Tuning an antibody against a Bradyrhizobium DUF6894 protein

The target is a DUF6894 domain-containing protein from Bradyrhizobium, possibly a single domain of it: MSRFFFDLFFDRYVVLDPGGMLFEYPTSAAAAADELARHLLLMRSELRNSGSWIRVRDERRREVYRSSIDPDAAGGSTT

The starting antibody Fv, numbered sequentially along its heavy chain (HC) and light chain (LC), is: VH: QVQLQQSGTELVMPGASVKMSCKASGYTFTDYDIHWVKQRPGQGLEWIGSIYPDDGDTSHNEKFKGKATLTVDESSSTAYMQLSSLTSEDSAVYFCSRDGDSANAMDYWGQGTSVTVSS VL: DIVLTQSPAILSVSPGERVSFSCRASQNLYNLLHWYQQRTNESPRLIIKYANELLSGIPSRFSGSGSGTDFTLSINSVESEDIADYYCQQSGYDPLTFGGGTKLELK

In silico complex, binder last:
Amino acid sequence: MSRFFFDLFFDRYVVLDPGGMLFEYPTSAAAAADELARHLLLMRSELRNSGSWIRVRDERRREVYRSSIDPDAAGGSTT
Amino acid sequence: QVQLQQSGTELVMPGASVKMSCKASGYTFTDYDIHWVKQRPGQGLEWIGSIYPDDGDTSHNEKFKGKATLTVDESSSTAYMQLSSLTSEDSAVYFCSRDGDSANAMDYWGQGTSVTVSS
Amino acid sequence: DIVLTQSPAILSVSPGERVSFSCRASQNLYNLLHWYQQRTNESPRLIIKYANELLSGIPSRFSGSGSGTDFTLSINSVESEDIADYYCQQSGYDPLTFGGGTKLELK
């Protein structure tokens, strides 16, 4: 089990996860990040077309994974 | 510039041990994991393990537990790997590498240390 | 251990052709898959991380795609300096594992 942190990047701001969550593997944390990103997109319409993402960090502050909150907008035309 | 300078070629007898070095420069040695990777001709790349120089914490591929011992010397910015009870299966090139700000993606590599175990 | 199956073992192409390298994983990796180039008598070189993020200094003719279990490295116009072995590596599970490699050669 390792602790992973889920930071929100949107616009010019970062919301750092202060507590983190325990997962056995990086892929488990990646799954949680994708679920969080989907949930945020559904609940927060202001994140649509914003280029926002979730960064997963480990306890050594290294990036483990990124999950785009609105991947269609990130891969499409400029909004 | 980030550099990992590895020690030279080793020609050793079966049953012996060998200790190779990986000297780091151009970055803060204690901030990044050092990984060790084995390459035999025709068999590709095989991860041996890693060490975090700040606290000496290690992770090993189970296949290499008991075979490979990973250590560091912070004062010389040098990582070491010792291979014990050498057999012909240990004849390979051994790389050290560093992961970066992206965990377990190895962004800088040493030039490799060739180990030949005589038969 | 996660098995990464690279195919084909050898790709033979002419300069200027597009080439694609396949890496298939035994379990879902999300995007936790990285690509390395190794020229003859050289160390591996990280060229793509997280399936599609090109490292600084890597030519833009290289690209990566895929997620889950099926990943592709592409070179859209092969140059002679691209002749090398290419390896995928996963970081989603312990231990870290590499694919068997694909050799790129010129016709």

Every structure and effect here is predicted, and none is measured.

The first step pairs D to W at HC position 101 with Y to E at LC position 30, and is flagged as probably looser than the starting baseline. HC D101, in CDR-H3, makes a backbone hydrogen bond with the target's E63, while LC Y30, in CDR-L1, lies against the target's T27, A30, A31 and Y65. The variant cannot be placed reliably. A charge may suit that largely nonpolar patch poorly, but either swap could be responsible.

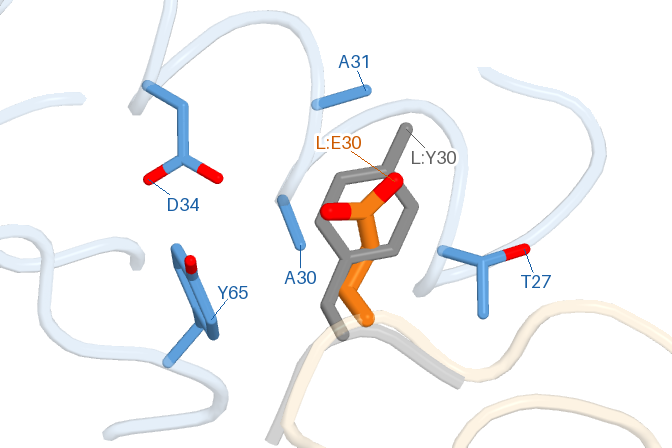
Y to E at LC position 30 near the target's T27, A30, A31, D34 and Y65, with the old side chain gray, the new one orange and target residues blue. These views use one predicted model apiece and draw its polar contacts as dashes; the text counts only contacts that most of the models share.

When L to F at LC position 29 is introduced, predicted binding weakens. This CDR-L1 leucine only grazes the target's T27, and with phenylalanine no dependable binding arrangement emerges. So slight a contact explains little, though the larger ring might disturb the loop's shape.

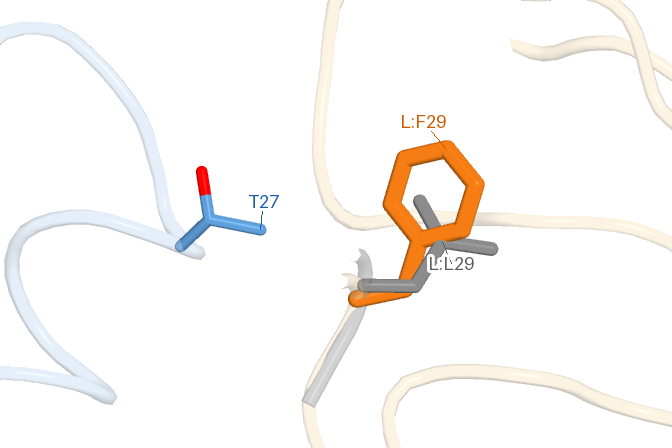
L to F at LC position 29, overlaid on the earlier pose, with the target's T27.

With G to W at LC position 92, the modelled hold on the target is looser than the baseline's. LC G92, in CDR-L3, uses its backbone to hydrogen bond with both the backbone and side chain of the target's T27. The variant's placement is uncertain, plausibly because such a close approach leaves no room for tryptophan.

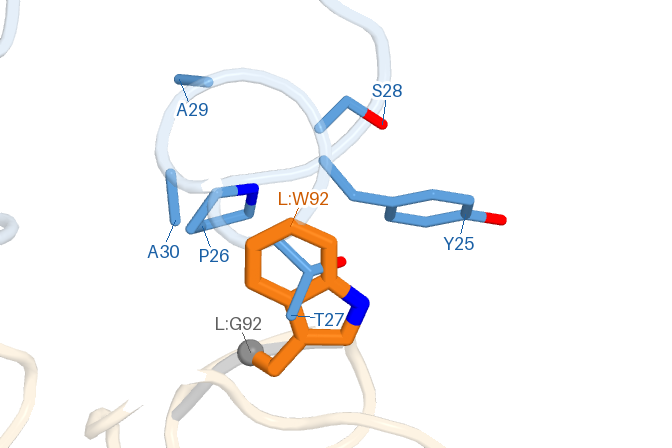
G to W at LC position 92, overlaid on the earlier pose, with target residues Y25 through A30.

Versus the baseline, S to E at LC position 91 is predicted to bind worse. This CDR-L3 serine just brushes the target's P26, and the variant finds no convincing fit. A longer, charged side chain may be hard to bury here. The starting design remains the baseline.

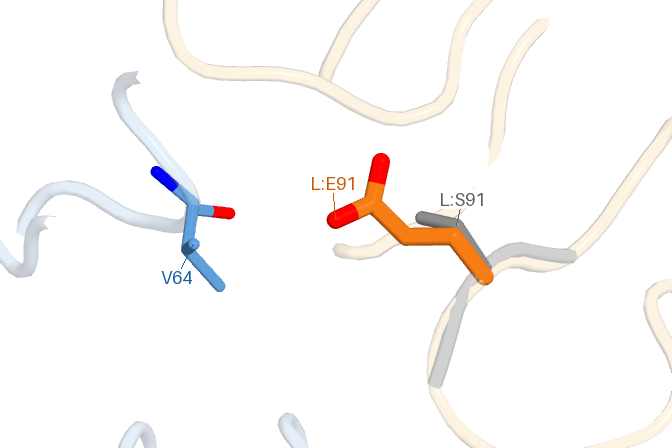
S to E at LC position 91, overlaid on the earlier pose, with the target's V64.

Y to L at LC position 30 is flagged as probably far tighter than the baseline. Leucine gives up tyrosine's contact with the target's T27 but keeps A30 and A31 on the helix and Y65 on the strand. Elsewhere, an unfavorable approach between LC E53 and the target's E63 disappears. A compact hydrophobic side chain may fit this patch better, although the contacts hardly explain so large a gain. The swap joins the baseline.

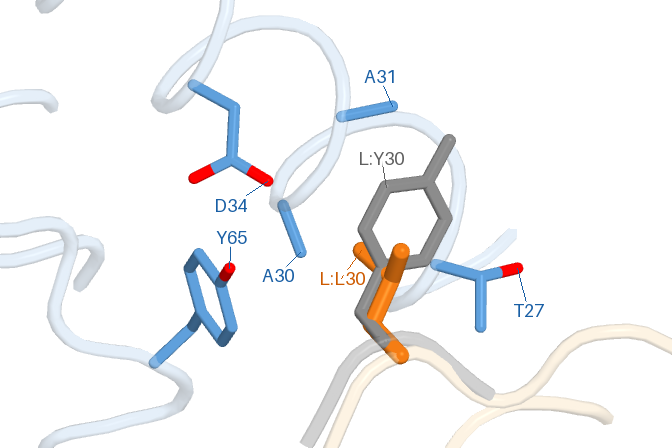
Y to L at LC position 30, with the target's T27, A30, A31, D34 and Y65.

When G to A at LC position 92 and Y to G at LC position 93 are introduced together, predicted binding is greatly weakened. In the baseline both residues hydrogen bond with the target's T27, and the tyrosine also rests against Y25 and T27. The variant has no trustworthy pose. Added bulk at one position and a missing ring at the next could each be at fault.

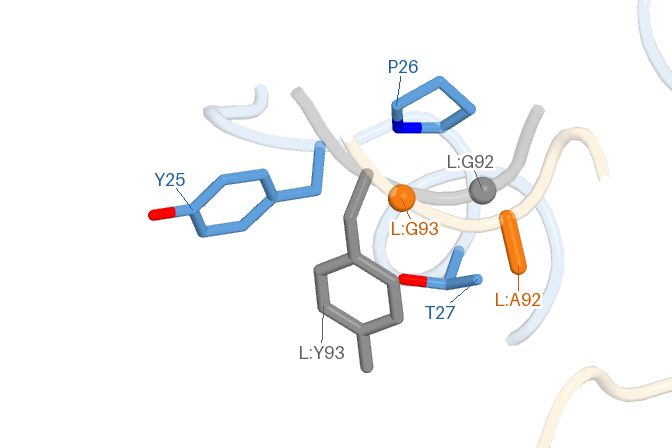
G to A at LC position 92 and Y to G at LC position 93, with the target's Y25, P26 and T27.

Judged against the baseline, L to F at LC position 32 gives a looser predicted hold. This CDR-L1 leucine nestles against the target's P26, T27 and Y65, and phenylalanine extends that reach to A30 and V64. However, HC D57 loses its salt bridge to the target's R60, HC D101 its backbone bond to E63, and HC A103 its contact with R62. The ring may shift the target away from the HC, so a local gain becomes an overall loss.

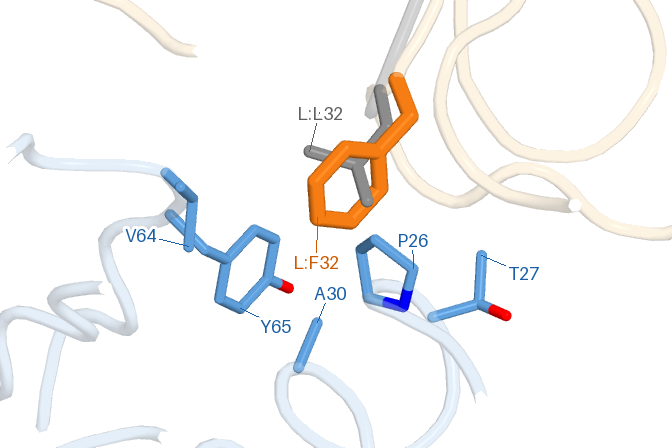
L to F at LC position 32, with the target's P26, T27, A30, V64 and Y65.

Combining D to T at HC position 33 with N to I at HC position 104 is expected to bind better than the baseline. In CDR-H1, threonine trades aspartate's salt bridges with the target's R60 and R62 for a hydrogen bond to R60. In CDR-H3, asparagine has no lasting contact, whereas isoleucine lies against the target's R62 and V64. HC S50, Y52 and D57 gain hydrogen bonds to R60, while HC D101 and LC Y50 lose theirs to the E63 backbone and HC A103 leaves R62. New hydrophobic contact and a better seated R60 may outweigh the losses, but neither swap can be credited alone. Both are carried forward.

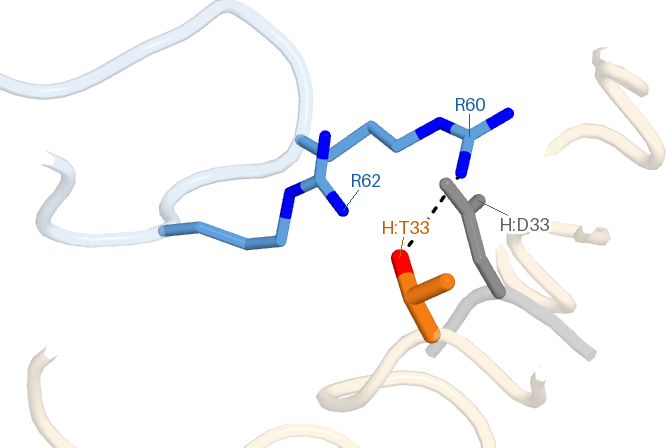
D to T at HC position 33, with the target's R60 and R62.

S to G at HC position 102 is flagged as probably looser than the baseline. This CDR-H3 serine sits against the target's E63, which glycine scarcely reaches. LC Y50 also exchanges its hydrogen bond to E63 for one to the target's V64 backbone. The small side chain may help keep E63 in position.

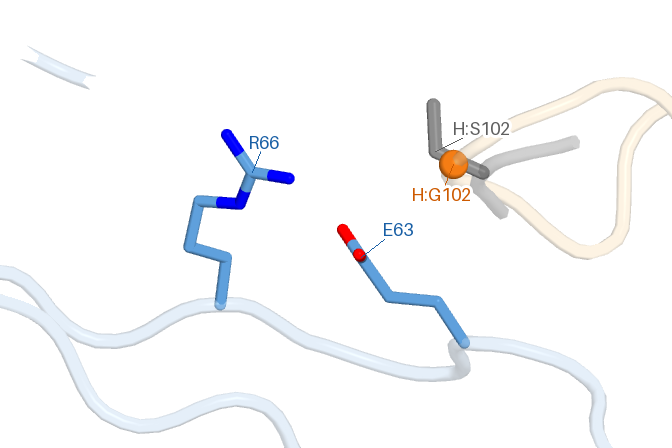
S to G at HC position 102, with the target's E63 and R66.

When Y to A at LC position 50 is introduced, predicted binding falls sharply. This CDR-L2 tyrosine covers the target's V64 and Y65 and hydrogen bonds with E63 and the Y65 backbone. Alanine keeps none of this, and HC S50 and D57 lose hydrogen bonds to the target's R60 too. The tyrosine appears to steady the interface well beyond its own neighbors.

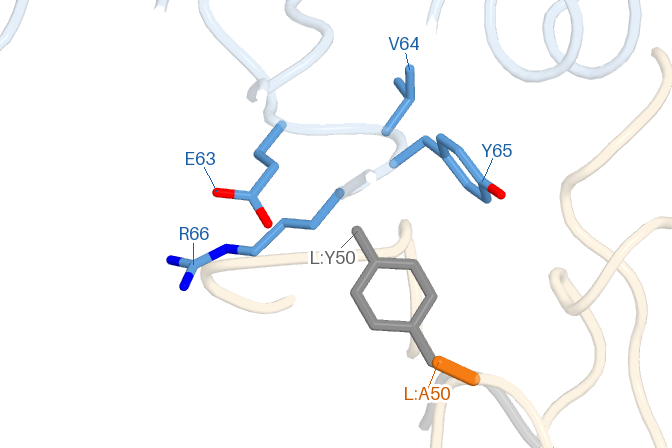
Y to A at LC position 50, with target residues E63 through R66.

With Y to G at LC position 93 alone, the modelled hold is much looser than the baseline's. The ring that meets the target's Y25 and T27 is gone, along with the hydrogen bond to T27, and the complex can no longer be placed with confidence. This swap could therefore account for the earlier loss at LC positions 92 and 93 without any help from the alanine.

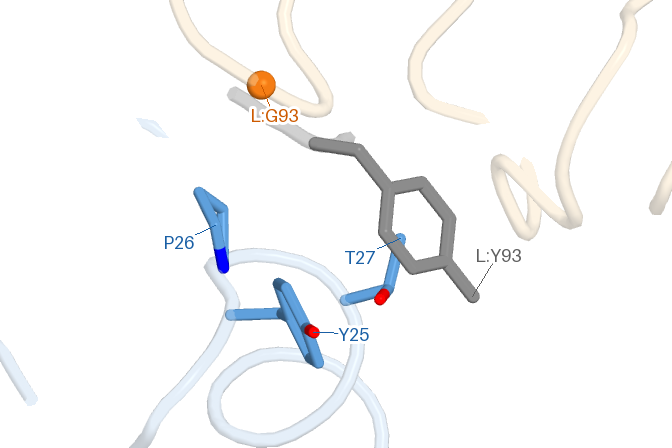
Y to G at LC position 93, with the target's Y25, P26 and T27.

Versus the baseline, Y to N at HC position 52 is predicted to bind far worse. This CDR-H2 tyrosine lies along the target's R60 and hydrogen bonds with its backbone and with R61. Asparagine still touches R60 but makes neither bond. Also lost are the backbone bond from HC D57 to R60, the HC I104 contact with R62 and the LC Y50 bond to E63. A short amide seemingly cannot support the target's arginine-rich loop as the ring does.

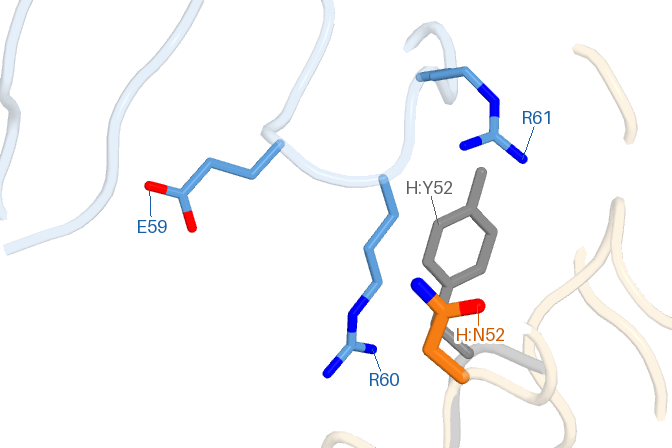
Y to N at HC position 52, with the target's E59, R60 and R61.

D to R at HC position 101 is flagged as probably tighter than the baseline. Aspartate by now hardly meets the target's E63, while arginine restores the backbone bond to it and lies along R61 and R62. LC Y50 gains contact with the target's E63 and R66. The costs are like charges, with HC R101 near R61 and LC K49 near R66, and lost bonds from HC Y52 and A103 to the target's backbone. Arginine's long chain and flat tip can stack against other arginines, which may outweigh the repulsion. The swap enters the baseline.

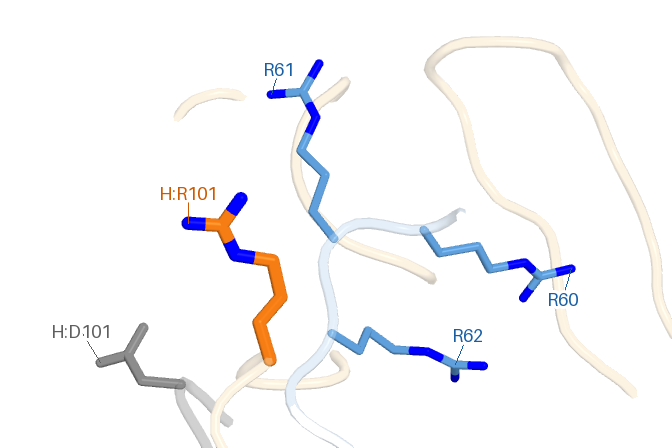
D to R at HC position 101, with the target's R60, R61 and R62.

When D to Y at HC position 54 is introduced, predicted binding is essentially unchanged. Both side chains only skim the target's R61, so this CDR-H2 position seems too peripheral for charge or size to matter much. The baseline keeps aspartate.

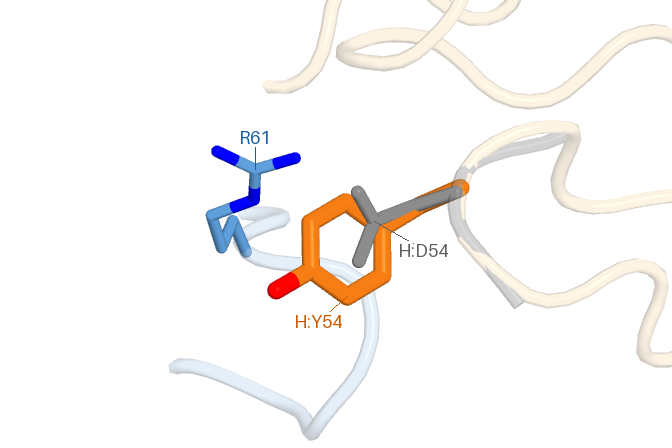
D to Y at HC position 54, with the target's R61.

Pairing Y to Q at HC position 52 with T to E at HC position 58 gives a far looser predicted hold than the baseline's. Glutamine drops the hydrogen bond to the target's R61 and keeps only faint contact with R60, and glutamate loses threonine's marginal touch on R60. The HC D31 salt bridge to R61 also goes, as do R60's contact with HC T33 and its bond to the HC D57 backbone. This resembles the asparagine result and points toward the missing ring, though glutamate may contribute.

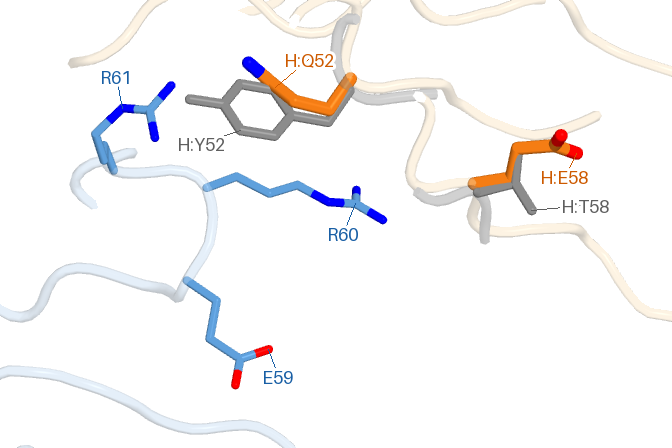
Y to Q at HC position 52 and T to E at HC position 58, with the target's E59, R60 and R61.

Versus the baseline, A to G at HC position 103 together with Y to G at LC position 93 is expected to bind worse. The CDR-H3 glycine turns a faint contact with the target's E63 into a backbone hydrogen bond. The LC glycine loses tyrosine's grip on T27 and merely brushes the target's Y25 and P26. Meanwhile, LC Y50 gains a bond to the E63 backbone but loses close packing with E63 and its bond to the Y65 backbone.

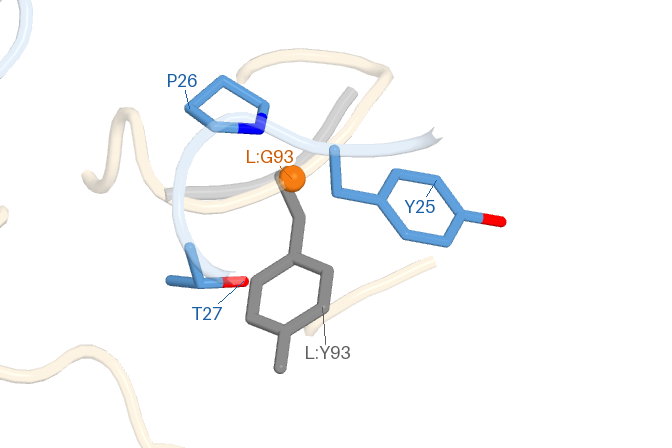
Y to G at LC position 93, with the target's Y25, P26 and T27.

A to G at HC position 103 alone is flagged as probably indistinguishable from the baseline. The same backbone bond to the target's E63 appears and LC Y50 rearranges in the same way, so gains and losses seem to cancel. That points to removing LC Y93 as the cause of the previous step's loss. The baseline keeps alanine.

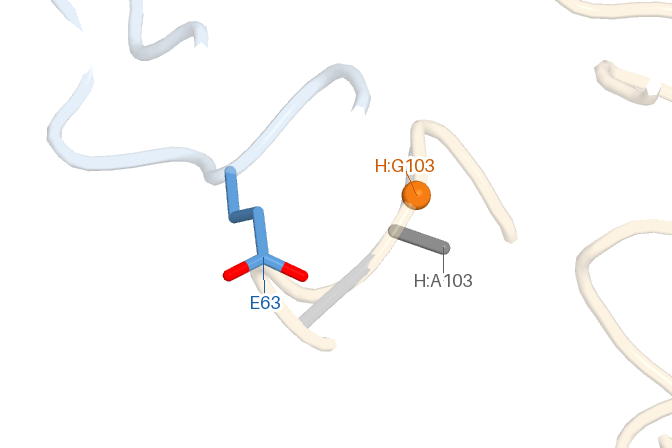
A to G at HC position 103, with the target's E63.

The best design carries Y to L at LC position 30, D to T at HC position 33, N to I at HC position 104 and D to R at HC position 101. Its interface is confidently modelled, and it is predicted to bind far better than the start: VH: QVQLQQSGTELVMPGASVKMSCKASGYTFTDYTIHWVKQRPGQGLEWIGSIYPDDGDTSHNEKFKGKATLTVDESSSTAYMQLSSLTSEDSAVYFCSRDGRSAIAMDYWGQGTSVTVSS VL: DIVLTQSPAILSVSPGERVSFSCRASQNLLNLLHWYQQRTNESPRLIIKYANELLSGIPSRFSGSGSGTDFTLSINSVESEDIADYYCQQSGYDPLTFGGGTKLELK

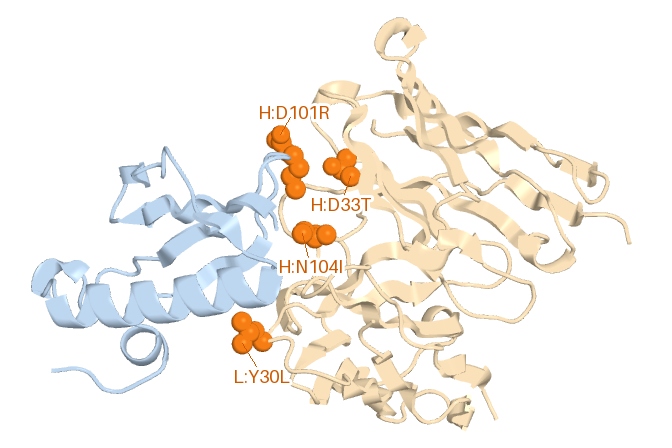
The final complex, with the target pale blue, the binder pale orange and side chains that differ from the start as orange spheres.

The predictions favor three tyrosines as anchors: HC Y52 at the target's R60 and R61, LC Y50 across E63 to R66, and LC Y93 at Y25 and T27. Where the target's helix meets Y65, they favor leucine over an aromatic ring at LC positions 30 and 32, with LC G92 bringing its backbone close to T27.

Along the target's R60 to R62 loop, the favored design mixes salt bridges from HC D31, D57 and D99 with close side-chain contact. Acid is not needed everywhere, since arginine is preferred to aspartate at HC position 101, and threonine at HC position 33 is favored as a pair with isoleucine at 104. HC positions 54 and 103 tolerate the swaps tried.

The predictions argue against replacing any anchor tyrosine with a smaller residue, trimming HC S102 to glycine, adding large rings at LC positions 29, 32 or 92, and placing glutamate at LC position 91.